Shaping a minibinder against a DUF541 domain-containing protein

An arginine on a surface loop stood out at this site on a DUF541 domain-containing protein from an Actinomycetes bacterium. Several more arginines lay nearby, along with a patch of aromatic residues and prolines. A 63-residue helical minibinder was altered against this surface, each mutant being compared with the best design so far, the parent. All structures were models, and computation, not experiment, decided whether a change strengthened binding, weakened it or left it alone.

Target sequence: MPASSIAAASLALFLAFAAPAGAQERTIVAAGTGQVAVTPTDRTSNDAIAAAVKQAYDAALPTAVEDGREDAQQLAAATGLTLGDLLTVSNAPNAPYFGPFGGPAFGTFGPGKFCGTVRRAIVKRTKSGRSRIVGHRTRRTCRVPPFQVRQVTLTFAVQ

Starting binder: MEEVVEKLMERFGLKSKRFQKFFRQYADNLFADYKAQGLTDPEDIKELLKELKAYIKYLKRNQ

Here is the predicted structure of the unmutated complex.
């Protein structure tokens, strides 16, 4: 009878001294990119272009997250893990995808300005076949950004 | 139109498949802008080609 009481106390003491599971939560980190085309209802309207840019920019975020989730699932499968909950989402620092396509909401003619005027030379050929500028005219023109891009870094739990 | 885009990439030696995709997308979008604005006469096409050449040179520099 007394031996059972001693054994129980000893077991409880060992469990009390077990190091806490300070184990890191196992995670997978993946990057995602979303690219959404800008499709204005009117390519000659600054307001229509601005609206389409905003819509594409907004839609690019969930696209980027889904892209990163697909990559994370492939990484988990290749390593015999099961992808768990999404733990963090961070906007990735910009890659050089802002080149001639510009950043979000930046227009060719300034912030929010997708239409402007340009000067065009009027050219006449001389008798010798050389080209000579004989004047200029102005023309309103618009430039639609072809798409918007978002990038994210995702951290997932794994099992 | 696709022939012109492909010849420009070959002529300027744009070999990165990623940058070739960027150039094709840029060209398609620029053509759509010109078409929507009624810019279809020979002088407009010359300007379109100048814009394409400027962009392909930019891509080459950043390749």
């Amino acid at each position: 009878m007394p031996a059972s009481s001693i054994a129980a106390a000893s077991l409880a003491l060992f469990l009390a001294f077990a190091a806490p599971a300070g184990a890191q939560e196992r995670t997978i980190v993946a990057a995602g990119t979303g690219q959404v085309a800008v499709t204005p209802t009117d390519r000659t309207s600054n307001d229509a272009i601005a609206a389409a840019v905003k819509q594409a920019y907004d839609a690019a975020l969930p696209t980027a997250v889904e892209d990163g989730r697909e990559d994370a699932q492939q990484l988990a499968a290749a390593t015999g893990l099961t992808l768990g909950d999404l733990l963090t989402v961070s906007n990735a620092p910009n890659a050089p995808y802002f080149g001639p396509f510009g950043g979000p909401a930046f227009g060719t003619f300034g912030p929010g300005k997708f239409c402007g005027t340009v000067r065009r030379a009027i050219v006449k050929r001389t008798k010798s076949g050389r080209s000579r500028i004989v004047g200029h005219r102005t023309r309103r023109t618009c430039r639609v950004p072809p798409f918007q891009v978002r990038q994210v870094t995702l951290t997932f739990a794994v099992q | 139109m696709e022939e012109v885009v492909e010849k420009l990439m070959e002529r300027f030696g744009l070999k990165s498949k990623r940058f070739q995709k960027f150039f094709r997308q840029y060209a398609d979008n620029l053509f759509a802008d010109y078409k929507a604005q009624g810019l279809t006469d020979p002088e407009d096409i010359k300007e379109l080609l100048k814009e394409l050449k400027a962009y392909i040179k930019y891509l080459k520099r950043n390749q």

In the starting model, the binder's second helix lay against the target's R43 and the stretch from T141 to F147. Its third helix offered acids to the target's R120, R139 and R143, and tyrosines to G99, P100 and F101.

1. D33K was predicted to bind more weakly. The binder's D33 had formed a salt bridge with the target's R43 and a hydrogen bond to the backbone of V144. The mutant could not be placed reliably, but lysine would bring positive charge up to that arginine, a likely source of repulsion.

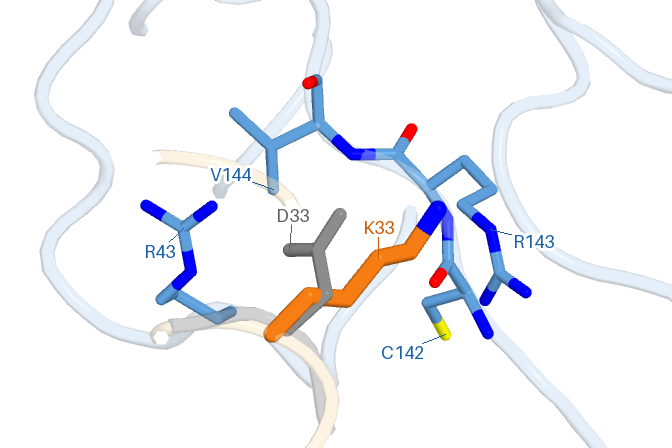
D33K overlaid on the parent's pose near target R43, R143 and V144, with the old side chain gray, the new one orange and target residues blue. Only one of the repeated predictions is pictured each time, with dashes for its possible hydrogen bonds; a bond that most other predictions lack is treated as absent in the text.

2. With L30Q, L39Y and E51Y together, predicted affinity decreased. The two leucines had rested against the target's R143 and R139, respectively, and E51 had paired with the charge of R143. No dependable pose emerged, and the loss could not be assigned to any one change.

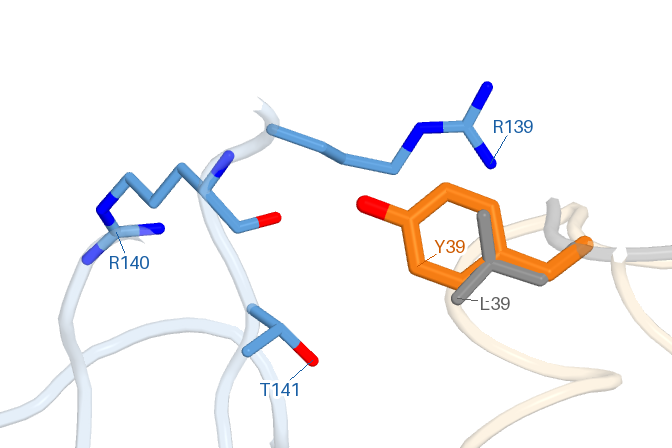
L39Y overlaid on the parent's pose beside target R139, R140 and T141.

3. Predicted binding was weaker for L30E, Q37G and Y55M. In the parent, L30 had touched the target's R143, Q37 had hydrogen-bonded to T141 and the C142 backbone, and Y55 had covered P100 and F101. Glycine has no side chain to make such bonds and tends to loosen helices, though the pose was uncertain and any of the changes could have contributed.

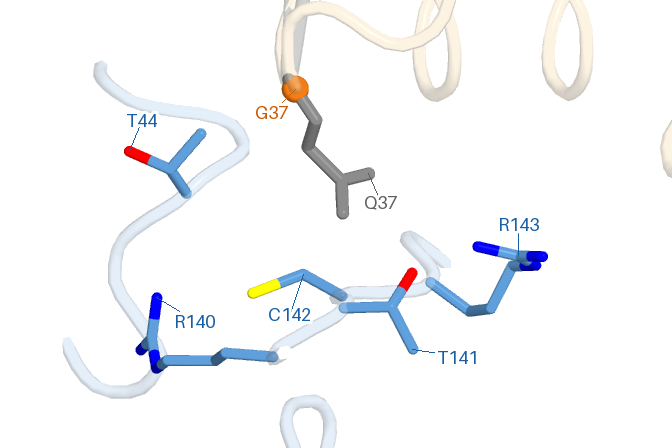
Q37G superimposed on the parent's pose near target T141 and C142.

4. E43V lowered predicted affinity. The binder's E43, in the third helix, had shared a backbone hydrogen bond with the target's R120. Valine could in principle keep such a bond, and with no trustworthy pose the contacts left the result unexplained.

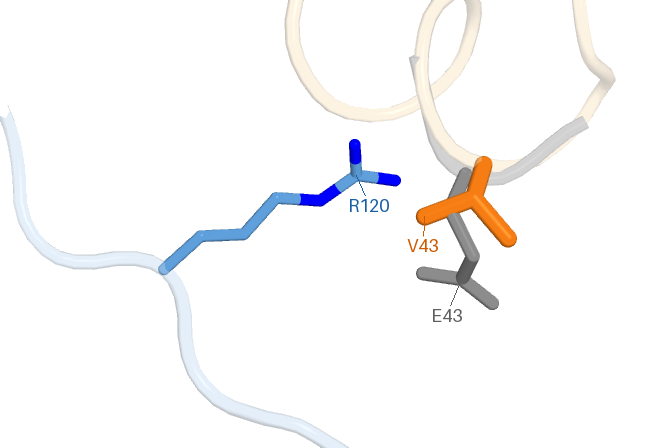
E43V overlaid on the parent's pose beside target R120.

5. The F22N mutant was predicted to bind more tightly and became the parent. In the second helix, phenylalanine had only grazed the target's F101, whereas asparagine hydrogen-bonded to Q35 and nestled against F147. Gaining a polar partner apparently outweighed a lost contact between the binder's Q37 and the target's C142.

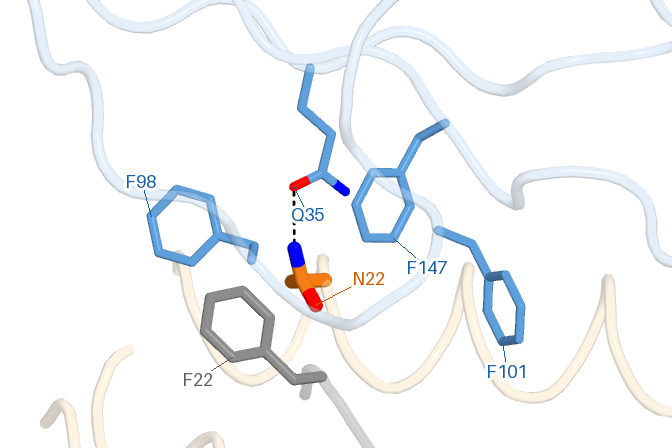
F22N among target Q35, F98, F101 and F147.

6. Combining N22A, E51A and Y55A made predicted binding much weaker. The alanines removed the groups behind the new hydrogen bond to the target's Q35, the salt bridge to R143, and light contacts around F98 to P100. The model gave no reliable pose, and the separate costs remained unknown.

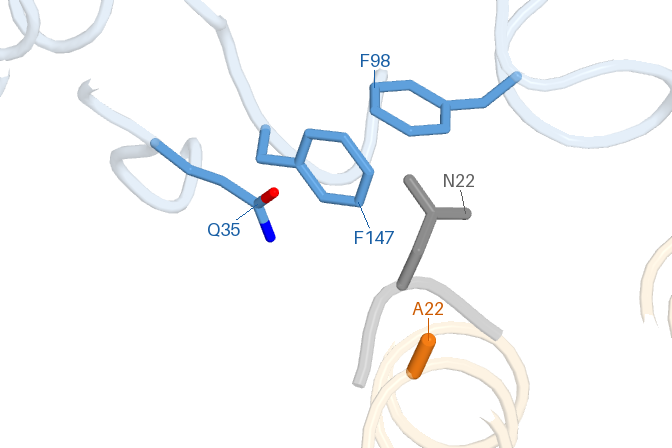
N22A beside target Q35, F98 and F147.

7. Predicted affinity decreased with R18M. The binder's R18, in the second helix, had formed a salt bridge with the target's D67, while methionine found no lasting partner. Losing that charge pair was the simplest explanation.

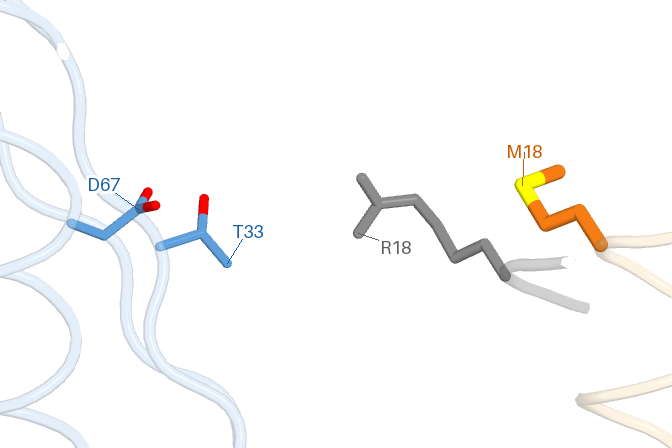
R18M near target T33 and D67.

8. N29W was predicted to bind far more weakly. The binder's N29 had hydrogen-bonded to the target's R43 and the V144 backbone while sitting against P146. Tryptophan was probably too large for this snug polar spot, although the mutant's placement was uncertain.

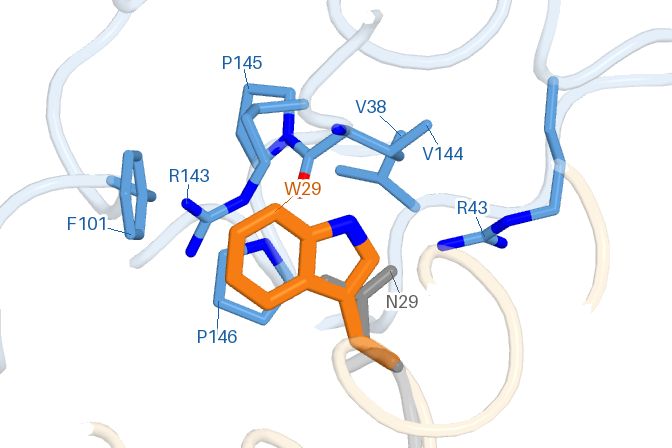
N29W overlaid on the parent's pose among target R43, V144, P145 and P146.

9. For Q37Y, predicted binding was weaker. Tyrosine traded glutamine's hydrogen bonds to the target's T141 and C142 for bonds to R140 and the T44 backbone. Elsewhere, the binder's Y34 engaged the target's R143, while A36 lost touch with R43. The contacts did not clearly explain the decline, a reminder that a broader footprint need not be a better one.

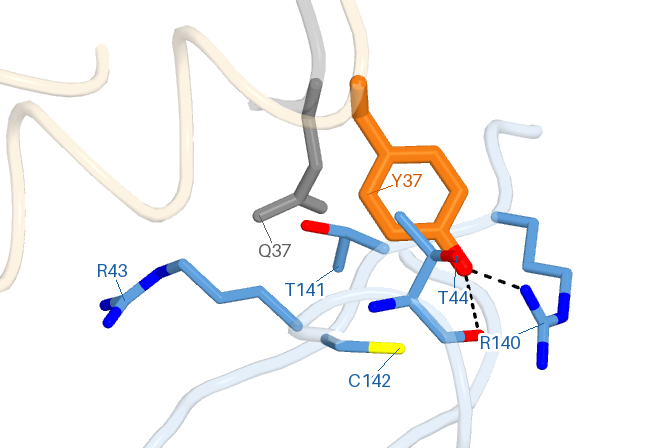
Q37Y beside target T44, R140, T141 and C142.

10. N29S, Q37E and Y58F together increased predicted affinity, and all were carried forward. Serine preserved asparagine's bonds to the target's R43 and V144. Glutamate kept the bonds to T141 and C142 and added a backbone hydrogen bond with R139, bringing negative charge to a basic region. Phenylalanine gave up a hydrogen bond to the target's Y97 backbone but lay against that residue, as the binder's N62 now did too. No change could be credited alone.

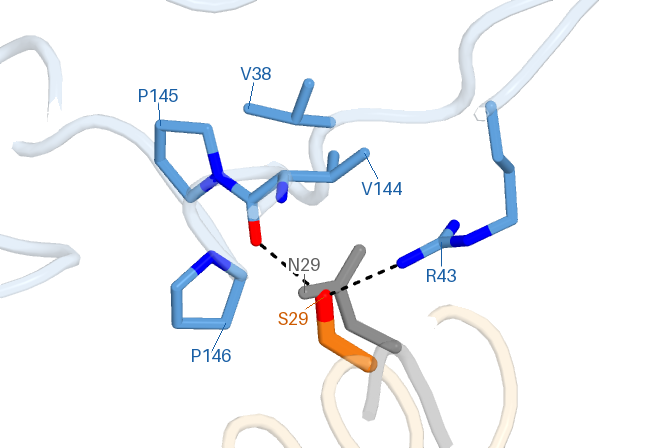
N29S among target R43, V144, P145 and P146.

11. The mutant carrying A32G, D33N and K46M was predicted to bind more weakly. Glycine only brushed the target's R43, and asparagine reduced the salt bridge with it to a hydrogen bond. Methionine removed a positive charge near the target's R125, but any relief evidently failed to offset the rest.

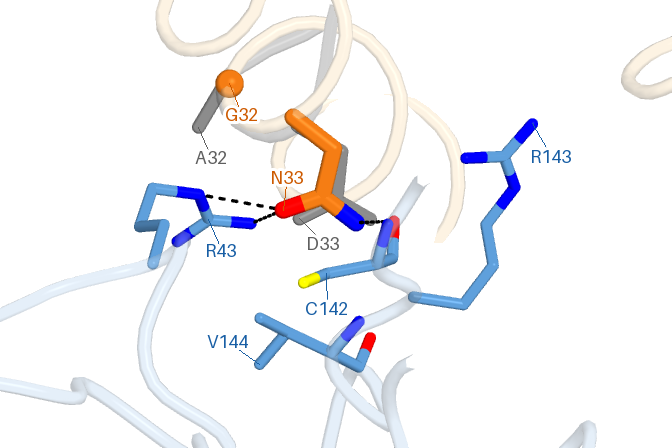
D33N and A32G near target R43, C142, R143 and V144.

12. Predicted affinity fell sharply with L30F. Phenylalanine leaned on the target's R143 as leucine had, but the binder's Y55 and N62 lost their contacts with the target's F101 and Y97. The larger ring may have nudged the third helix away from the aromatic patch.

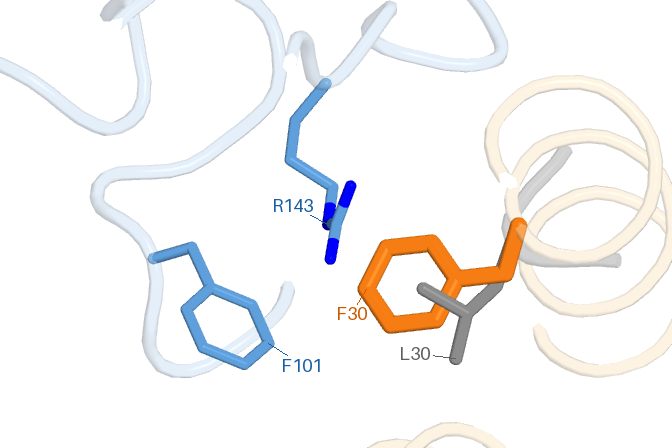
L30F near target F101 and R143.

13. D33E made predicted binding much weaker. Aspartate had paired with the target's R43, touched R143 and hydrogen-bonded to the V144 backbone. Glutamate carries the same charge on a longer arm, and no dependable pose was found. Alongside D33K, this suggested that reach mattered here as well as charge.

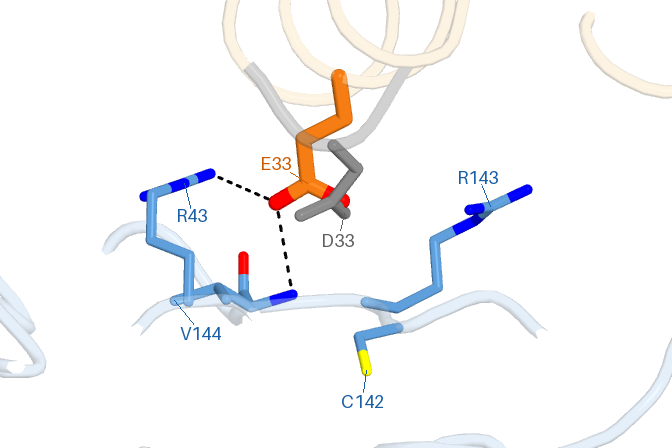
D33E superimposed on the parent's pose near target R43, R143 and V144.

14. E43V, now on the updated parent, was predicted to bind far more weakly. Glutamate had only skimmed the target's R120, V123 and S131, and valine made no persistent contact. The binder's F58 gained the target's F98, while R18 lost Y97. These shifts hardly explained so large a drop, though losing an acid near arginines, or valine's poor fit in helices, might account for both E43V results.

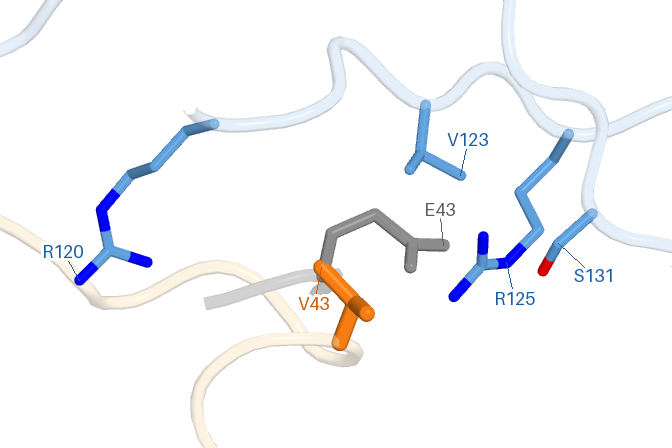
E43V near target R120, V123, R125 and S131.

15. With N22F, A32E and Y34F, predicted affinity decreased. Restoring phenylalanine at 22 exchanged the hydrogen bond to the target's Q35 for contact with F98, consistent with the earlier preference for asparagine but not an isolated test of it. E32 touched the target's R43 without forming a salt bridge, and F34 remained at the fringe of R143.

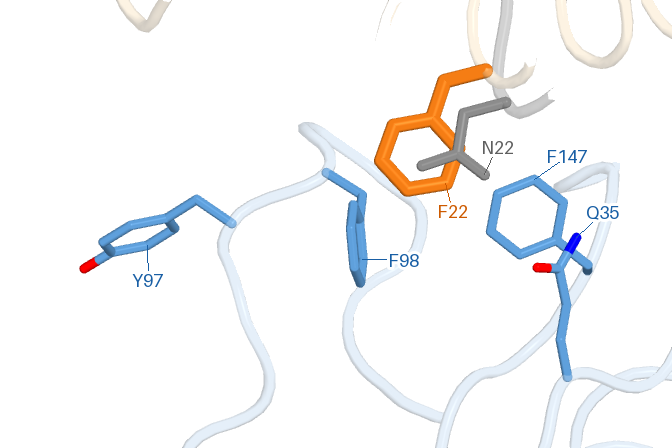
N22F among target Q35, Y97, F98 and F147.

16. Predicted binding was far weaker for S29D, and its pose was unresolved. Serine had hydrogen-bonded to the target's R43 and the V144 backbone. Both serine and asparagine can donate a side-chain hydrogen bond, whereas charged aspartate cannot, which may explain why an acid was unwelcome even beside an arginine.

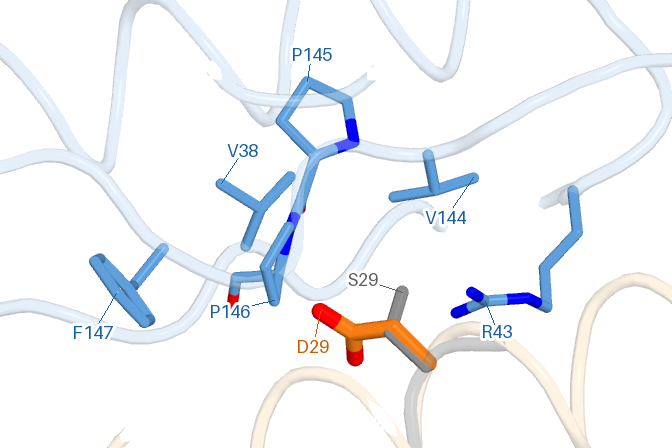
S29D overlaid on the parent's pose among target R43, V144, P145 and P146.

17. N22F, L30D and D33R greatly decreased predicted affinity. Together they removed the hydrogen-bonding partner of the target's Q35, the nonpolar contact with R143 and the acid paired with R43. Arginine facing arginine was a plausible culprit, but the changes came together and yielded no reliable pose.

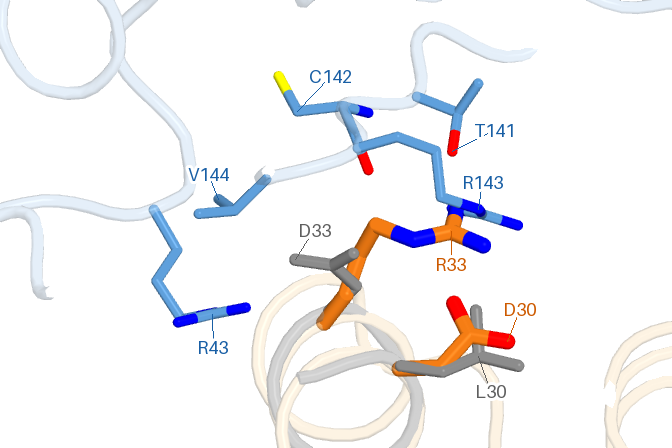
D33R and L30D overlaid on the parent's pose near target R43, R143 and V144.

18. N22S left predicted binding about the same, and the parent was retained. Serine, like asparagine, hydrogen-bonded to the target's Q35 and touched F147, suggesting that either small polar residue would serve. Elsewhere, the binder's Y55 gained a bond to the target's F98 backbone, while D44 lost its salt bridge to R120.

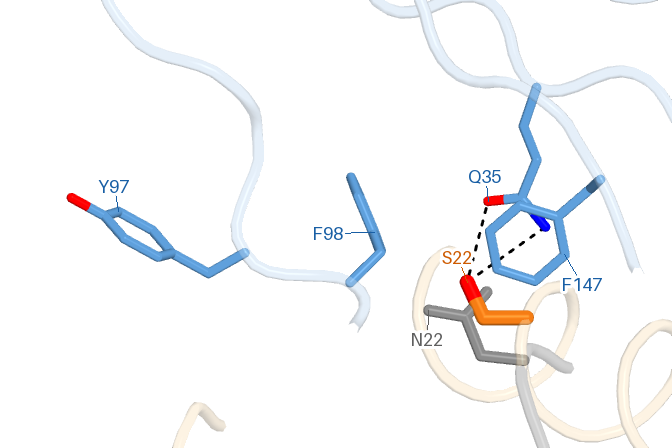
N22S among target Q35, Y97, F98 and F147.

19. The F31A, A32L and L39E mutant was predicted to bind more tightly and replaced the parent. Position 31 had no consistent target contact either way, L32 still met the target's R43, and E39, in a loop, still lay against R139. Around them, the binder's D44 switched a salt bridge from the target's R120 to R137, E47 took up R120, and E37 lost its hydrogen bonds to T141 and C142. Better charge matching may have helped, but the changes were not separated.

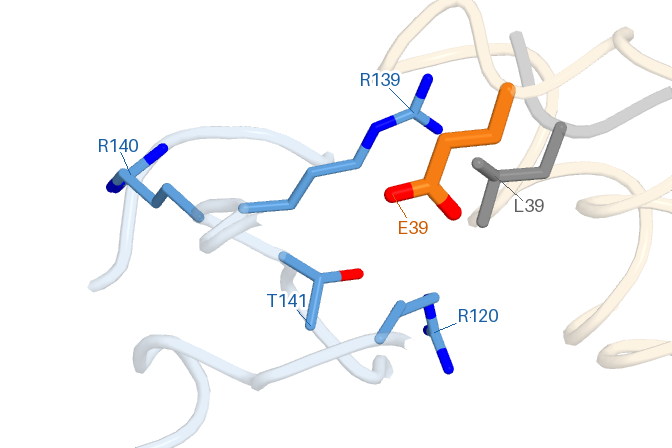
L39E near target R120, R139, R140 and T141.

That mutant was the best design overall, carrying F22N, N29S, F31A, A32L, Q37E, L39E and Y58F. Its interface was modelled with confidence, and its predicted binding was much stronger than that of the starting design.

Final binder: MEEVVEKLMERFGLKSKRFQKNFRQYADSLALDYKAEGETDPEDIKELLKELKAYIKFLKRNQ

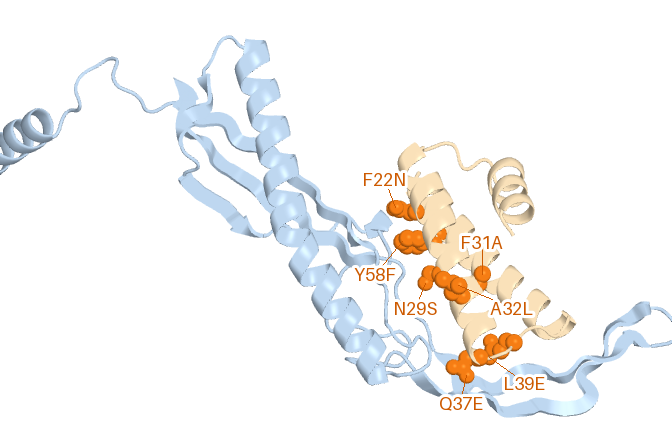
The final complex, with the target pale blue, the binder pale orange and side chains that differ from the start shown as orange spheres.

The predictions favored a precise fit around the target's R43 and V144: aspartate at binder position 33, and a small, neutral hydrogen-bonding residue, serine or asparagine, at 29. They also favored asparagine or serine at 22, facing the target's Q35, and leucine at 30, against R143. In the final model, binder acids at 37, 44, 47 and 51 paired with the target's arginines, while Y26, Y55 and F58 covered its aromatic patch, though none of these positions was shown alone to improve predicted binding.

The predictions argued against lysine or the longer glutamate at 33, tryptophan or aspartate at 29, phenylalanine at 30, tyrosine at 37 and valine at 43, and against giving up the binder's R18 while it paired with the target's D67. Negative charge appeared to suit this basic surface, but only where the side chain's length and hydrogen bonding also fitted.